The site on this target, an IclR family transcriptional regulator from Nesterenkonia, posed a problem of fit. Its helices and neighboring strands offered methionine, tryptophan and small aliphatic side chains, interspersed with polar and charged groups. A binder had to cover the greasy patches without leaving those groups short of partners.

The target sequence was: MANSPTGESLLDRLDRILDAFSAAESLLTAAEIARRTGLPSATAHRLCTAMADRGWLESLPGGYMVGTRLWEMTNRSASTMKLAIRARPYLSDVHAVVGHHVQLGVIDADEVLFIDRLSGRGAPEIHGGVAGRLPLHLSATGMVLLAHAPDDFRDSYRDRCSGALPGQGAPVAEERLEVIRRRGFCAQTGAIESGVTGVAVPIRKRGEGVVAALGVVTDDPDAASRPGPWAQTLLVAARGIQRETRVDRSSH

The starting design, a 68-residue minibinder, was: SSSREAAKKQFIKFLKIQLIMVKYLKEKNIEKYKEAKRYFKKDFDFFKEKFGGDSDEVKELEKIFKEL

The predicted pose of the binder on its target:
């Protein structure tokens, strides 16, 4: 449901509660939260309790503050957003050259999360919904991420994958993943839609290994038969992105 | 435009949460405090580089951070 409610949603109320906190005023009672947000007192108490139970807030003597779980989620989101911002000009460069869908993905549990996308005119429909998520094995971008994931994750994913939705349960052979690691790219045709090819390359960050993958999705049969030149275009852009993330700021 | 402004607003929320946690950890866990402070500084410097440092909100974050 497209949510433009006539009234305030639960998520809107949670957002207002979080906005009541600042570094200057970091410990608030539920009563203070109610006053600052305009929420009924009973609603503020109930939501603060629920948020504390989930680690989004921490219940302390004298009130609530932002919880460590929320802080950790924020750090991951900030890191992802920095990558997307740094990568955007390079995605634009690739899109200007190839003219097809260009996308940037990160691993999130058993899925690739597409954190940026540029659409191509006349290109095939992109799947994965508004947020842009797919099982790792159904995207060339996801396959690159999977190929560079830890050994125990790959083994576990293979087991979980066998029980997935139709067309998604095929085992991902270690030999296939080794080829991706050796070649430095994945080319995958027909995983979701016949005649549609993904080509993707890894993005590495010093000290962290592969942190993202950059990909193209196209119905151009050249990508299926001759993916190398497509991969080289992506590799040039990936190296640019990696240079942006390697700038070491002194911790003076 | 609208997408850039939305990203800017979301990133500022991240910075506020990070700074709140820096303040909390200073009194609770010195090793995590040092880590949180480093994360905030890196992300705040990035924000100022990409979106500018001239708003009252950014100046307030700067002031608070310098006291931590």
């Amino acid at each position: 449901m497209a949510n433009s409610p006539t009234g305030e949603s639960l998520l809107d109320r949670l957002d207002r509660i979080l906005d009541a906190f600042s570094a200057a005023e970091s410990l608030l009672t539920a009563a203070e939260i109610a006053r600052r947000t305009g929420l009924p007192s009973a609603t503020a108490h109930r939501l603060c309790t629920a948020m504390a139970d989930r680690g989004w807030l921490e219940s302390l003597p004298g009130g609530y503050m932002v919880g460590t779980r929320l802080w950790e989620m924020t750090n991951r989101s900030a890191s992802t957003m920095k990558l997307a911002i740094r990568a955007r000009p390079y995605l634009s460069d690739v899109h200007a050259v190839v003219g097809h869908h260009v996308q940037l993905g990160v691993i999130d549990a058993d899925e690739v999360l597409f954190i940026d996308r540029l659409s191509g005119r006349g290109a095939p429909e992109i799947h994965g919904g508004v947020a842009g998520r797919l099982p790792l094995h159904l995207s060339a971008t996801g396959m690159v991420l999977l190929a560079h994931a830890p050994d125990d994750f790959r083994d576990s994913y293979r087991d979980r994958c066998s029980g997935a939705l139709p067309g998604q349960g095929a085992p991902v052979a270690e030999e296939r993943l080794e080829v991706i690691r050796r070649r430095g790219f994945c080319a995958q045709t027909g995983a979701i839609e016949s005649g549609v090819t993904g080509v993707a390359v890894p993005i590495r960050k010093r000290g962290e290994g592969v942190v993202a993958a950059l990909g193209v999705v196209t119905d151009d049969p050249d990508a299926a038969s001759r993916p190398g030149p497509w991969a080289q275009t992506l590799l040039v852009a990936a190296r640019g992105i990696q240079r942006e993330t390697r700038v070491d700021r002194s911790s003076h | 435009s609208s997408s850039r402004e939305a990203a800017k607003k979301q990133f500022i929320k991240f910075l506020k949460i990070q700074l709140i946690m820096v303040k909390y950890l200073k009194e609770k866990n010195i090793e995590k405090y040092k880590e949180a402070k480093r994360y905030f500084k890196k992300d705040f410097d990035f924000f100022k580089e990409k979106f500018g440092g001239d708003s009252d909100e950014v100046k307030e974050l700067e002031k608070i951070f310098k006291e931590l």

All structures and binding effects described here were computed, and none was tested by experiment.

The binder's first helix ran along the target from Met81 past Thr74 and Trp71 to the loop around Ala23. Its second helix covered the target's Lys82, Ile85 and Arg86. Each mutant was built on the best design so far and compared with it.

With F11Y, F14T, M21D and E49Y, the first mutant was predicted to bind less well than the starting design. It could not be placed reliably on the target. The binder's Phe11 and Phe14 had both lain against target Ala78 and Met81, and its Met21 against Val66, Thr68 and Trp71, while Glu49 had no steady partner. Burying a carboxylate in place of methionine could have been costly, but four simultaneous changes left the cause open.

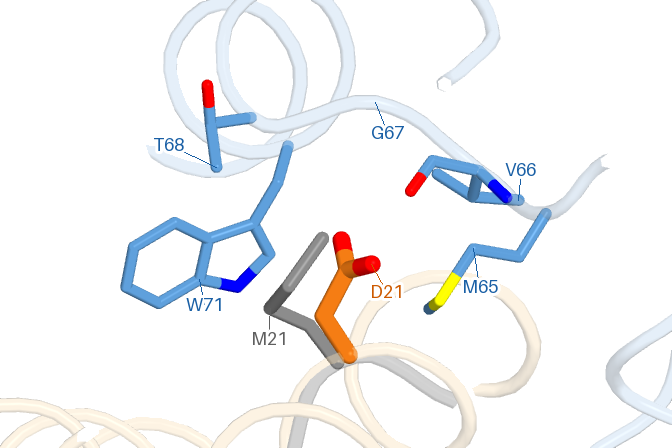
M21D laid onto the earlier pose near target Val66, Thr68 and Trp71, with the old side chain gray, the new one orange and target residues blue. Each close-up shows one of several predicted models, with close polar atoms joined by dashes; the discussion ignores those that don't recur across predictions.

Introducing F11Y, I17S, Y24G and E49G lowered the predicted affinity. Again no dependable complex emerged. The binder's Ile17 had touched target Thr74, and its Tyr24 had covered Leu60 and Met65. Serine and glycine offer little surface for such contacts, and glycine also tends to loosen helices, so several explanations were plausible.

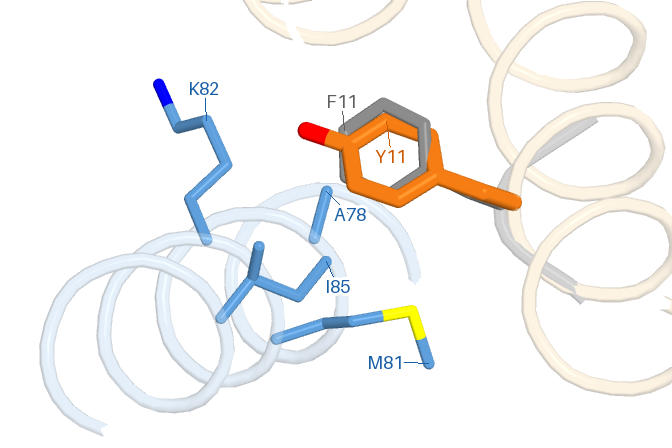
F11Y superimposed on the earlier pose beside target Ala78, Met81 and Lys82.

F11A alone gave weaker predicted binding than the best design so far. Its binding mode was unresolved. A methyl group presumably could not reach across target Ala78, Met81 and Lys82 as the ring had, suggesting that this position needed some bulk.

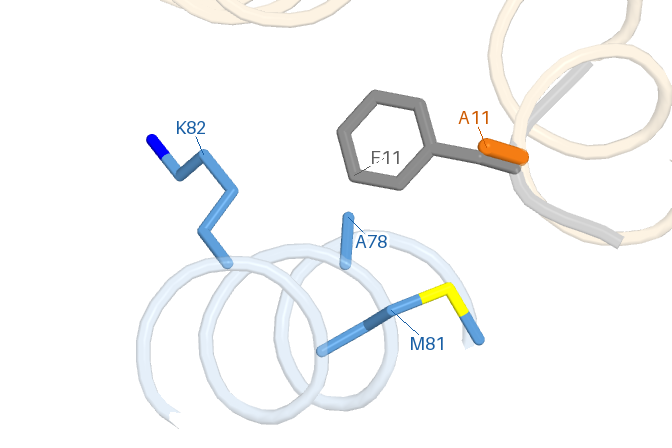
F11A overlaid on the earlier pose with target Ala78, Met81 and Lys82.

The modeled outcome of F46L was a loss. The binder's Phe46 had rested on target Lys82, Ile85 and Arg86, whereas the leucine mutant found no convincing placement. Lysine and arginine have long hydrocarbon stems, which a flat ring may have covered better than a branched chain.

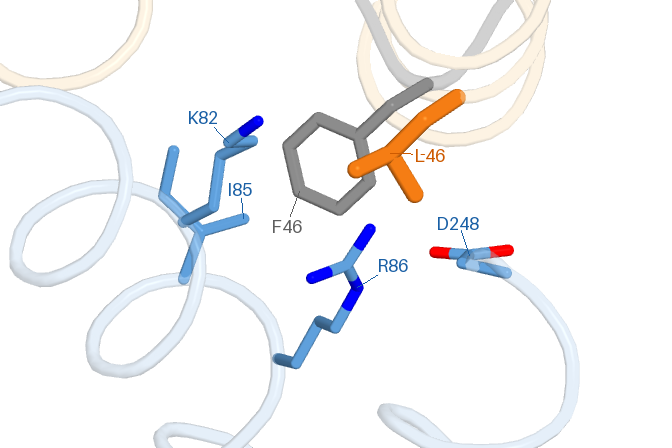
F46L near target Lys82, Ile85 and Arg86.

The interface with F11L, K13H, A36V and F46D was predicted to be worse. The mutant's position on the target was uncertain. It lacked both rings just discussed and enlarged the binder's Ala36, which had sat against target Trp71; Lys13 had made no consistent contact. Aspartate might seem suited to the target's Lys82 and Arg86, but it could not have supplied nonpolar cover for Ile85. No mutation could be blamed individually.

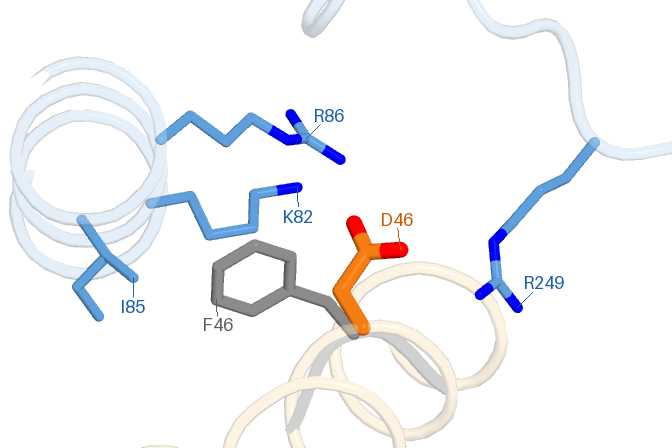
F46D laid onto the earlier pose by target Lys82, Ile85 and Arg86.

For K13R with F51Y, the prediction was a loss of binding. No trustworthy arrangement was found. The first mutation preserved the charge at a position without a steady partner, and the second added a hydroxyl to a ring that had touched target Ile85. The contacts did not explain why such modest changes fared poorly.

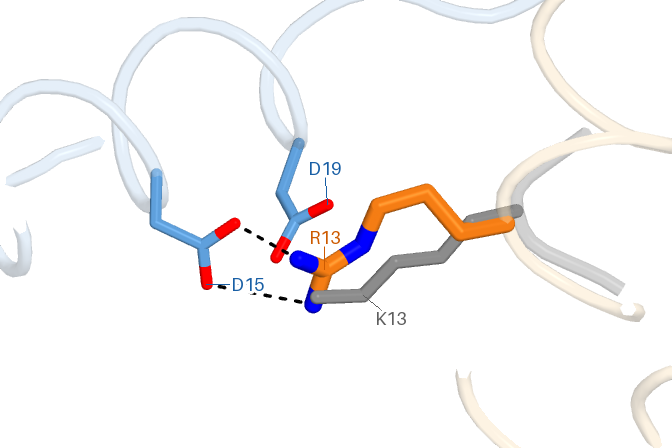
K13R near target Asp15 and Asp19.

Against a mutant carrying L19I and L25D, the starting design was expected to remain the better binder. The binder's Leu19 had met target Ala23, and its Leu25 had grazed Trp71. The mutant had no well-defined pose, though a charge beside the indole was one possible liability. None of the mutations up to this point was kept.

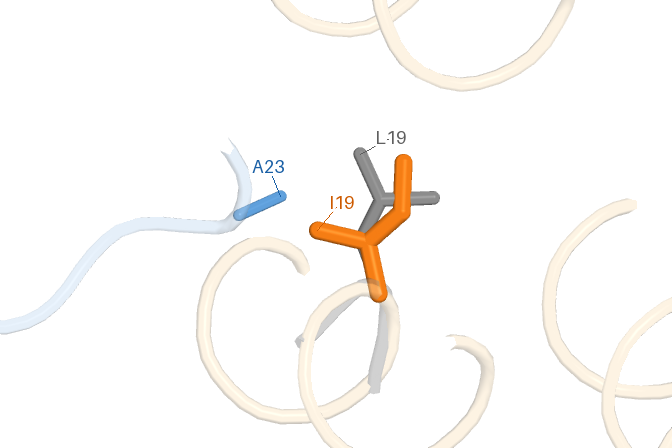
L19I superimposed on the earlier pose next to target Ala23.

Introducing F14I raised the predicted affinity greatly. Isoleucine kept the phenylalanine's contacts with target Thr74, Ser77 and Ala78 and gave up the one with Met81. These small residues left a shallow stretch of helix, which a compact hydrophobic side chain may have fitted more comfortably than a ring. Fewer contacts thus did not mean a poorer design, and this mutant became the best design so far.

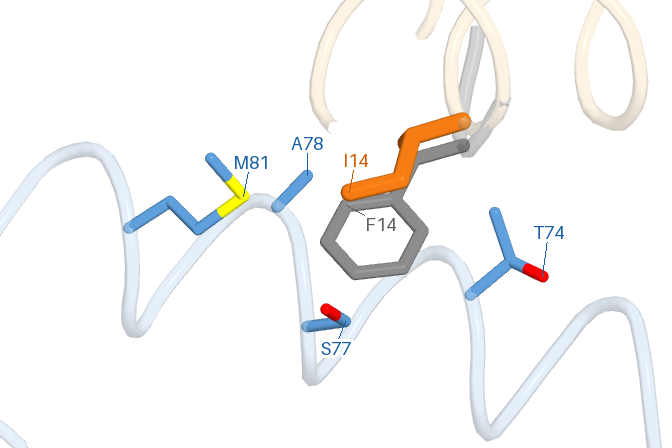
F14I with target Thr74, Ser77, Ala78 and Met81.

Next to that design, E60D was predicted to be about equivalent. Neither acid, on the binder's third helix, engaged the target consistently, so shortening the side chain apparently mattered little. Glu60 was retained.

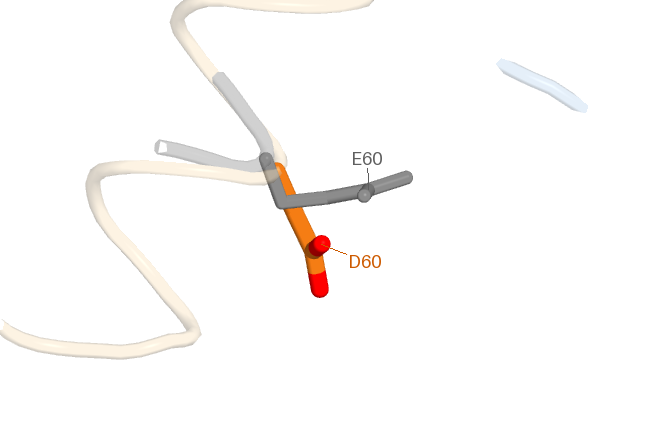
E60D, with no target residue close enough to be drawn.

The computed result of F11N with I17R was a large loss. The complex could no longer be modeled with confidence. A small amide replaced the ring over target Met81, and a long cation replaced the isoleucine against target Thr74. Either could have spoiled the nonpolar face of the binder's first helix, and both were discarded.

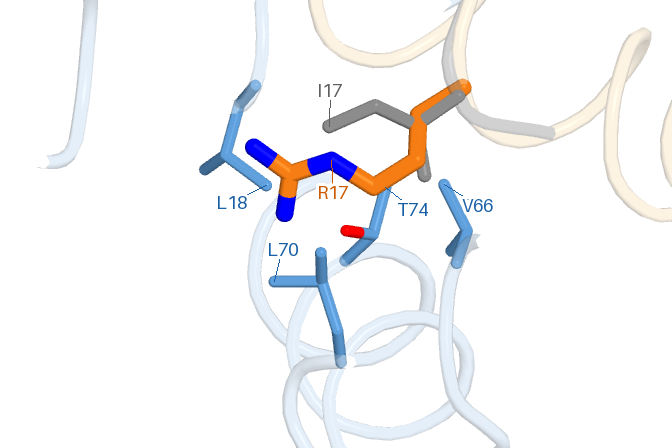
I17R overlaid on the earlier pose among target Val66, Leu70 and Thr74.

The interface with K42Q and D43N was predicted to be better. The binder's Asp43 had formed a salt bridge with target Lys82, and Asn43 made a hydrogen bond to it instead. Binder position 42 exchanged a glancing contact with target Arg249 for one with Ser251, and Met21 picked up target Met65. A neutral partner evidently sufficed for Lys82, and removing a positive charge near Arg249 may have helped, but the effects were not separated. Both mutations were carried forward.

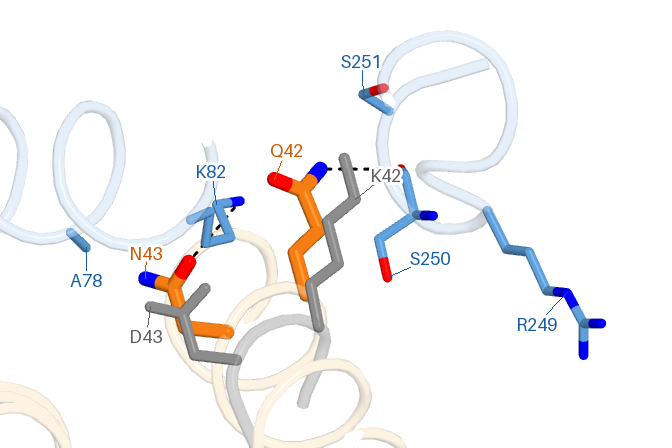
D43N and K42Q near target Lys82, Arg249 and Ser251.

For K13N, Y24T, Q42H and F46L, the prediction was a steep drop in binding. This mutant did not settle into a credible complex. By now the binder's Lys13 had a salt bridge to target Asp15, which asparagine could not form. The set also shrank the side chain over target Met65, altered the marginal contact with Ser251 and repeated F46L, already unfavorable alone. It was dropped.

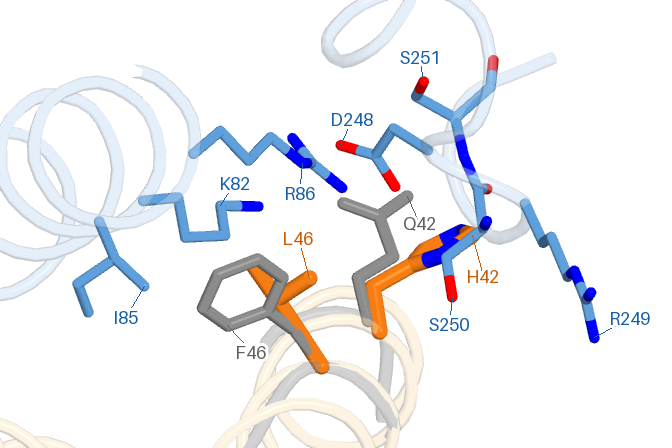
F46L and Q42H laid onto the earlier pose near target Lys82, Ile85, Arg86 and Ser251.

With L25F, the mutant was predicted to outperform the best design so far. Both leucine and phenylalanine lay against target Trp71, but the ring probably offered the indole a broader surface. The binder's Glu35 also came into contact with Trp71, while its Met21 lost target Met65. Phe25 was kept.

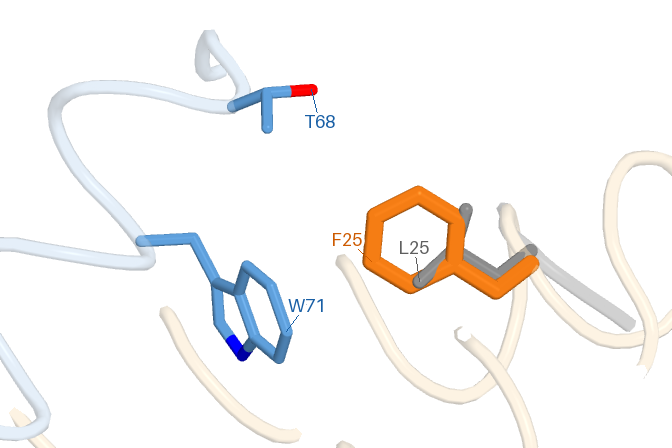
L25F beside target Thr68 and Trp71.

Introducing F11L left the predicted affinity roughly unchanged. The binder's Phe11 had been pressed against target Met81 and Lys82, whereas leucine only brushed Ala78 and Met81. A medium hydrophobic side chain therefore seemed adequate here, although alanine had fallen short in the starting design. With no gain, Phe11 stayed.

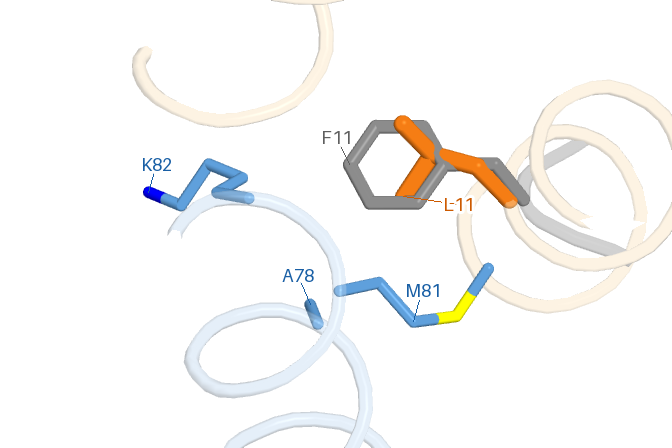
F11L with target Ala78, Met81 and Lys82.

Compared with the best design so far, F46W gave weaker predicted binding. Tryptophan touched the same target residues, Lys82, Ile85 and Arg86, so the contacts did not account for the difference. Since the smaller leucine had also lost, the position appeared to prefer the size and shape of phenylalanine, which was retained.

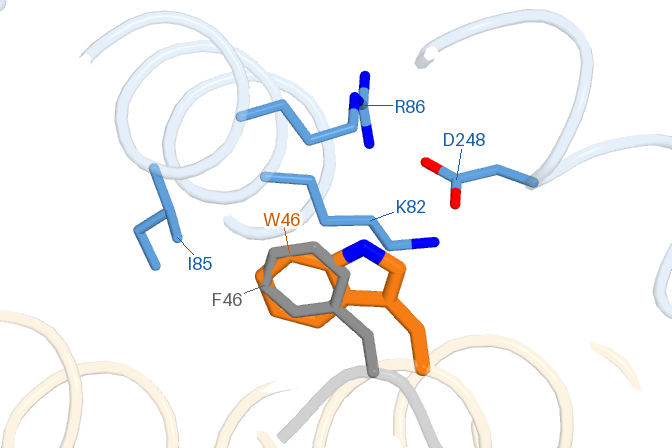
F46W against target Lys82, Ile85 and Arg86.

The modeled effect of Q18N on target engagement was a loss. The binder's Gln18 had hydrogen-bonded to target Thr74 and Asn75, but asparagine merely skimmed them and Trp71. With one methylene fewer, the amide probably could not reach its partners. New contacts from binder Met21 and Phe25 to target Thr68 did not compensate, and Gln18 remained.

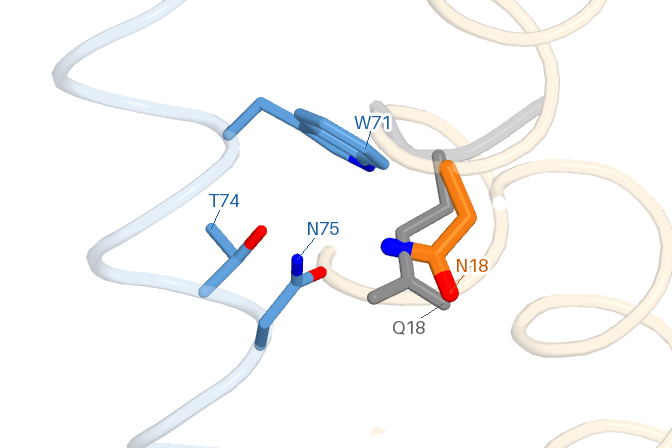
Q18N near target Trp71, Thr74 and Asn75.

The interface with Y24K, K28R, I30P and Y39I was predicted to be better. The binder's Lys24 preserved the tyrosine's contact with target Met65, and added a salt bridge to Glu58 and a hydrogen bond to the Val66 backbone. Binder Arg28 also reached target Met65, which Lys28 had not steadily done. On the second helix, Ile39 took over the tyrosine's contact with target Asn75, position 30 stayed out of the interface, and Glu35 lost target Trp71. Long cations seemed to suit a methionine with an acid nearby, though no single mutation could be credited. All four were adopted.

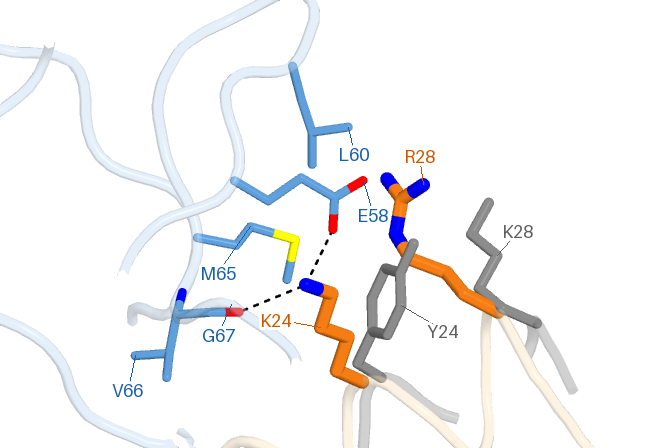
Y24K and K28R with target Glu58, Met65 and Val66.

That mutant was the best design overall, predicted to bind far better than the start and with a confidently modeled interface. It carried F14I, Y24K, L25F, K28R, I30P, Y39I, K42Q and D43N.

Its sequence was: SSSREAAKKQFIKILKIQLIMVKKFKERNPEKYKEAKRIFKQNFDFFKEKFGGDSDEVKELEKIFKEL

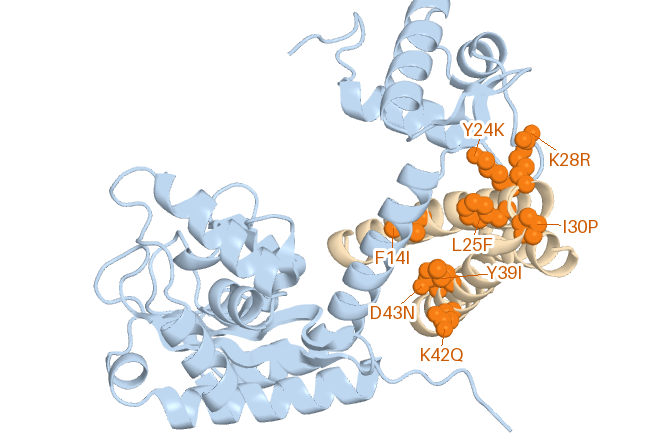
The whole final complex, with the target pale blue, the binder pale orange and side chains that differ from the start as orange spheres.

For this target, the predictions favored hydrophobic side chains matched in size to each patch. On the binder, that meant isoleucine at 14 against target Thr74, Ser77 and Ala78, phenylalanine at 25 against Trp71, phenylalanine at 46 across Lys82, Ile85 and Arg86, and phenylalanine or leucine at 11 near Met81. Binder Ile17, Ile20 and Met21 completed the nonpolar face, though they were never varied alone.

Among polar contacts, the predictions favored a glutamine at binder position 18, long enough to reach target Thr74 and Asn75. With less individual evidence, they supported binder Lys13 by target Asp15 and Asp19, Lys24 by Glu58, Arg28 over Met65 and Asn43 by Lys82. They argued against alanine at 11, leucine or tryptophan at 46, a shorter amide at 18, and combinations that put charges or small polar groups into the nonpolar face.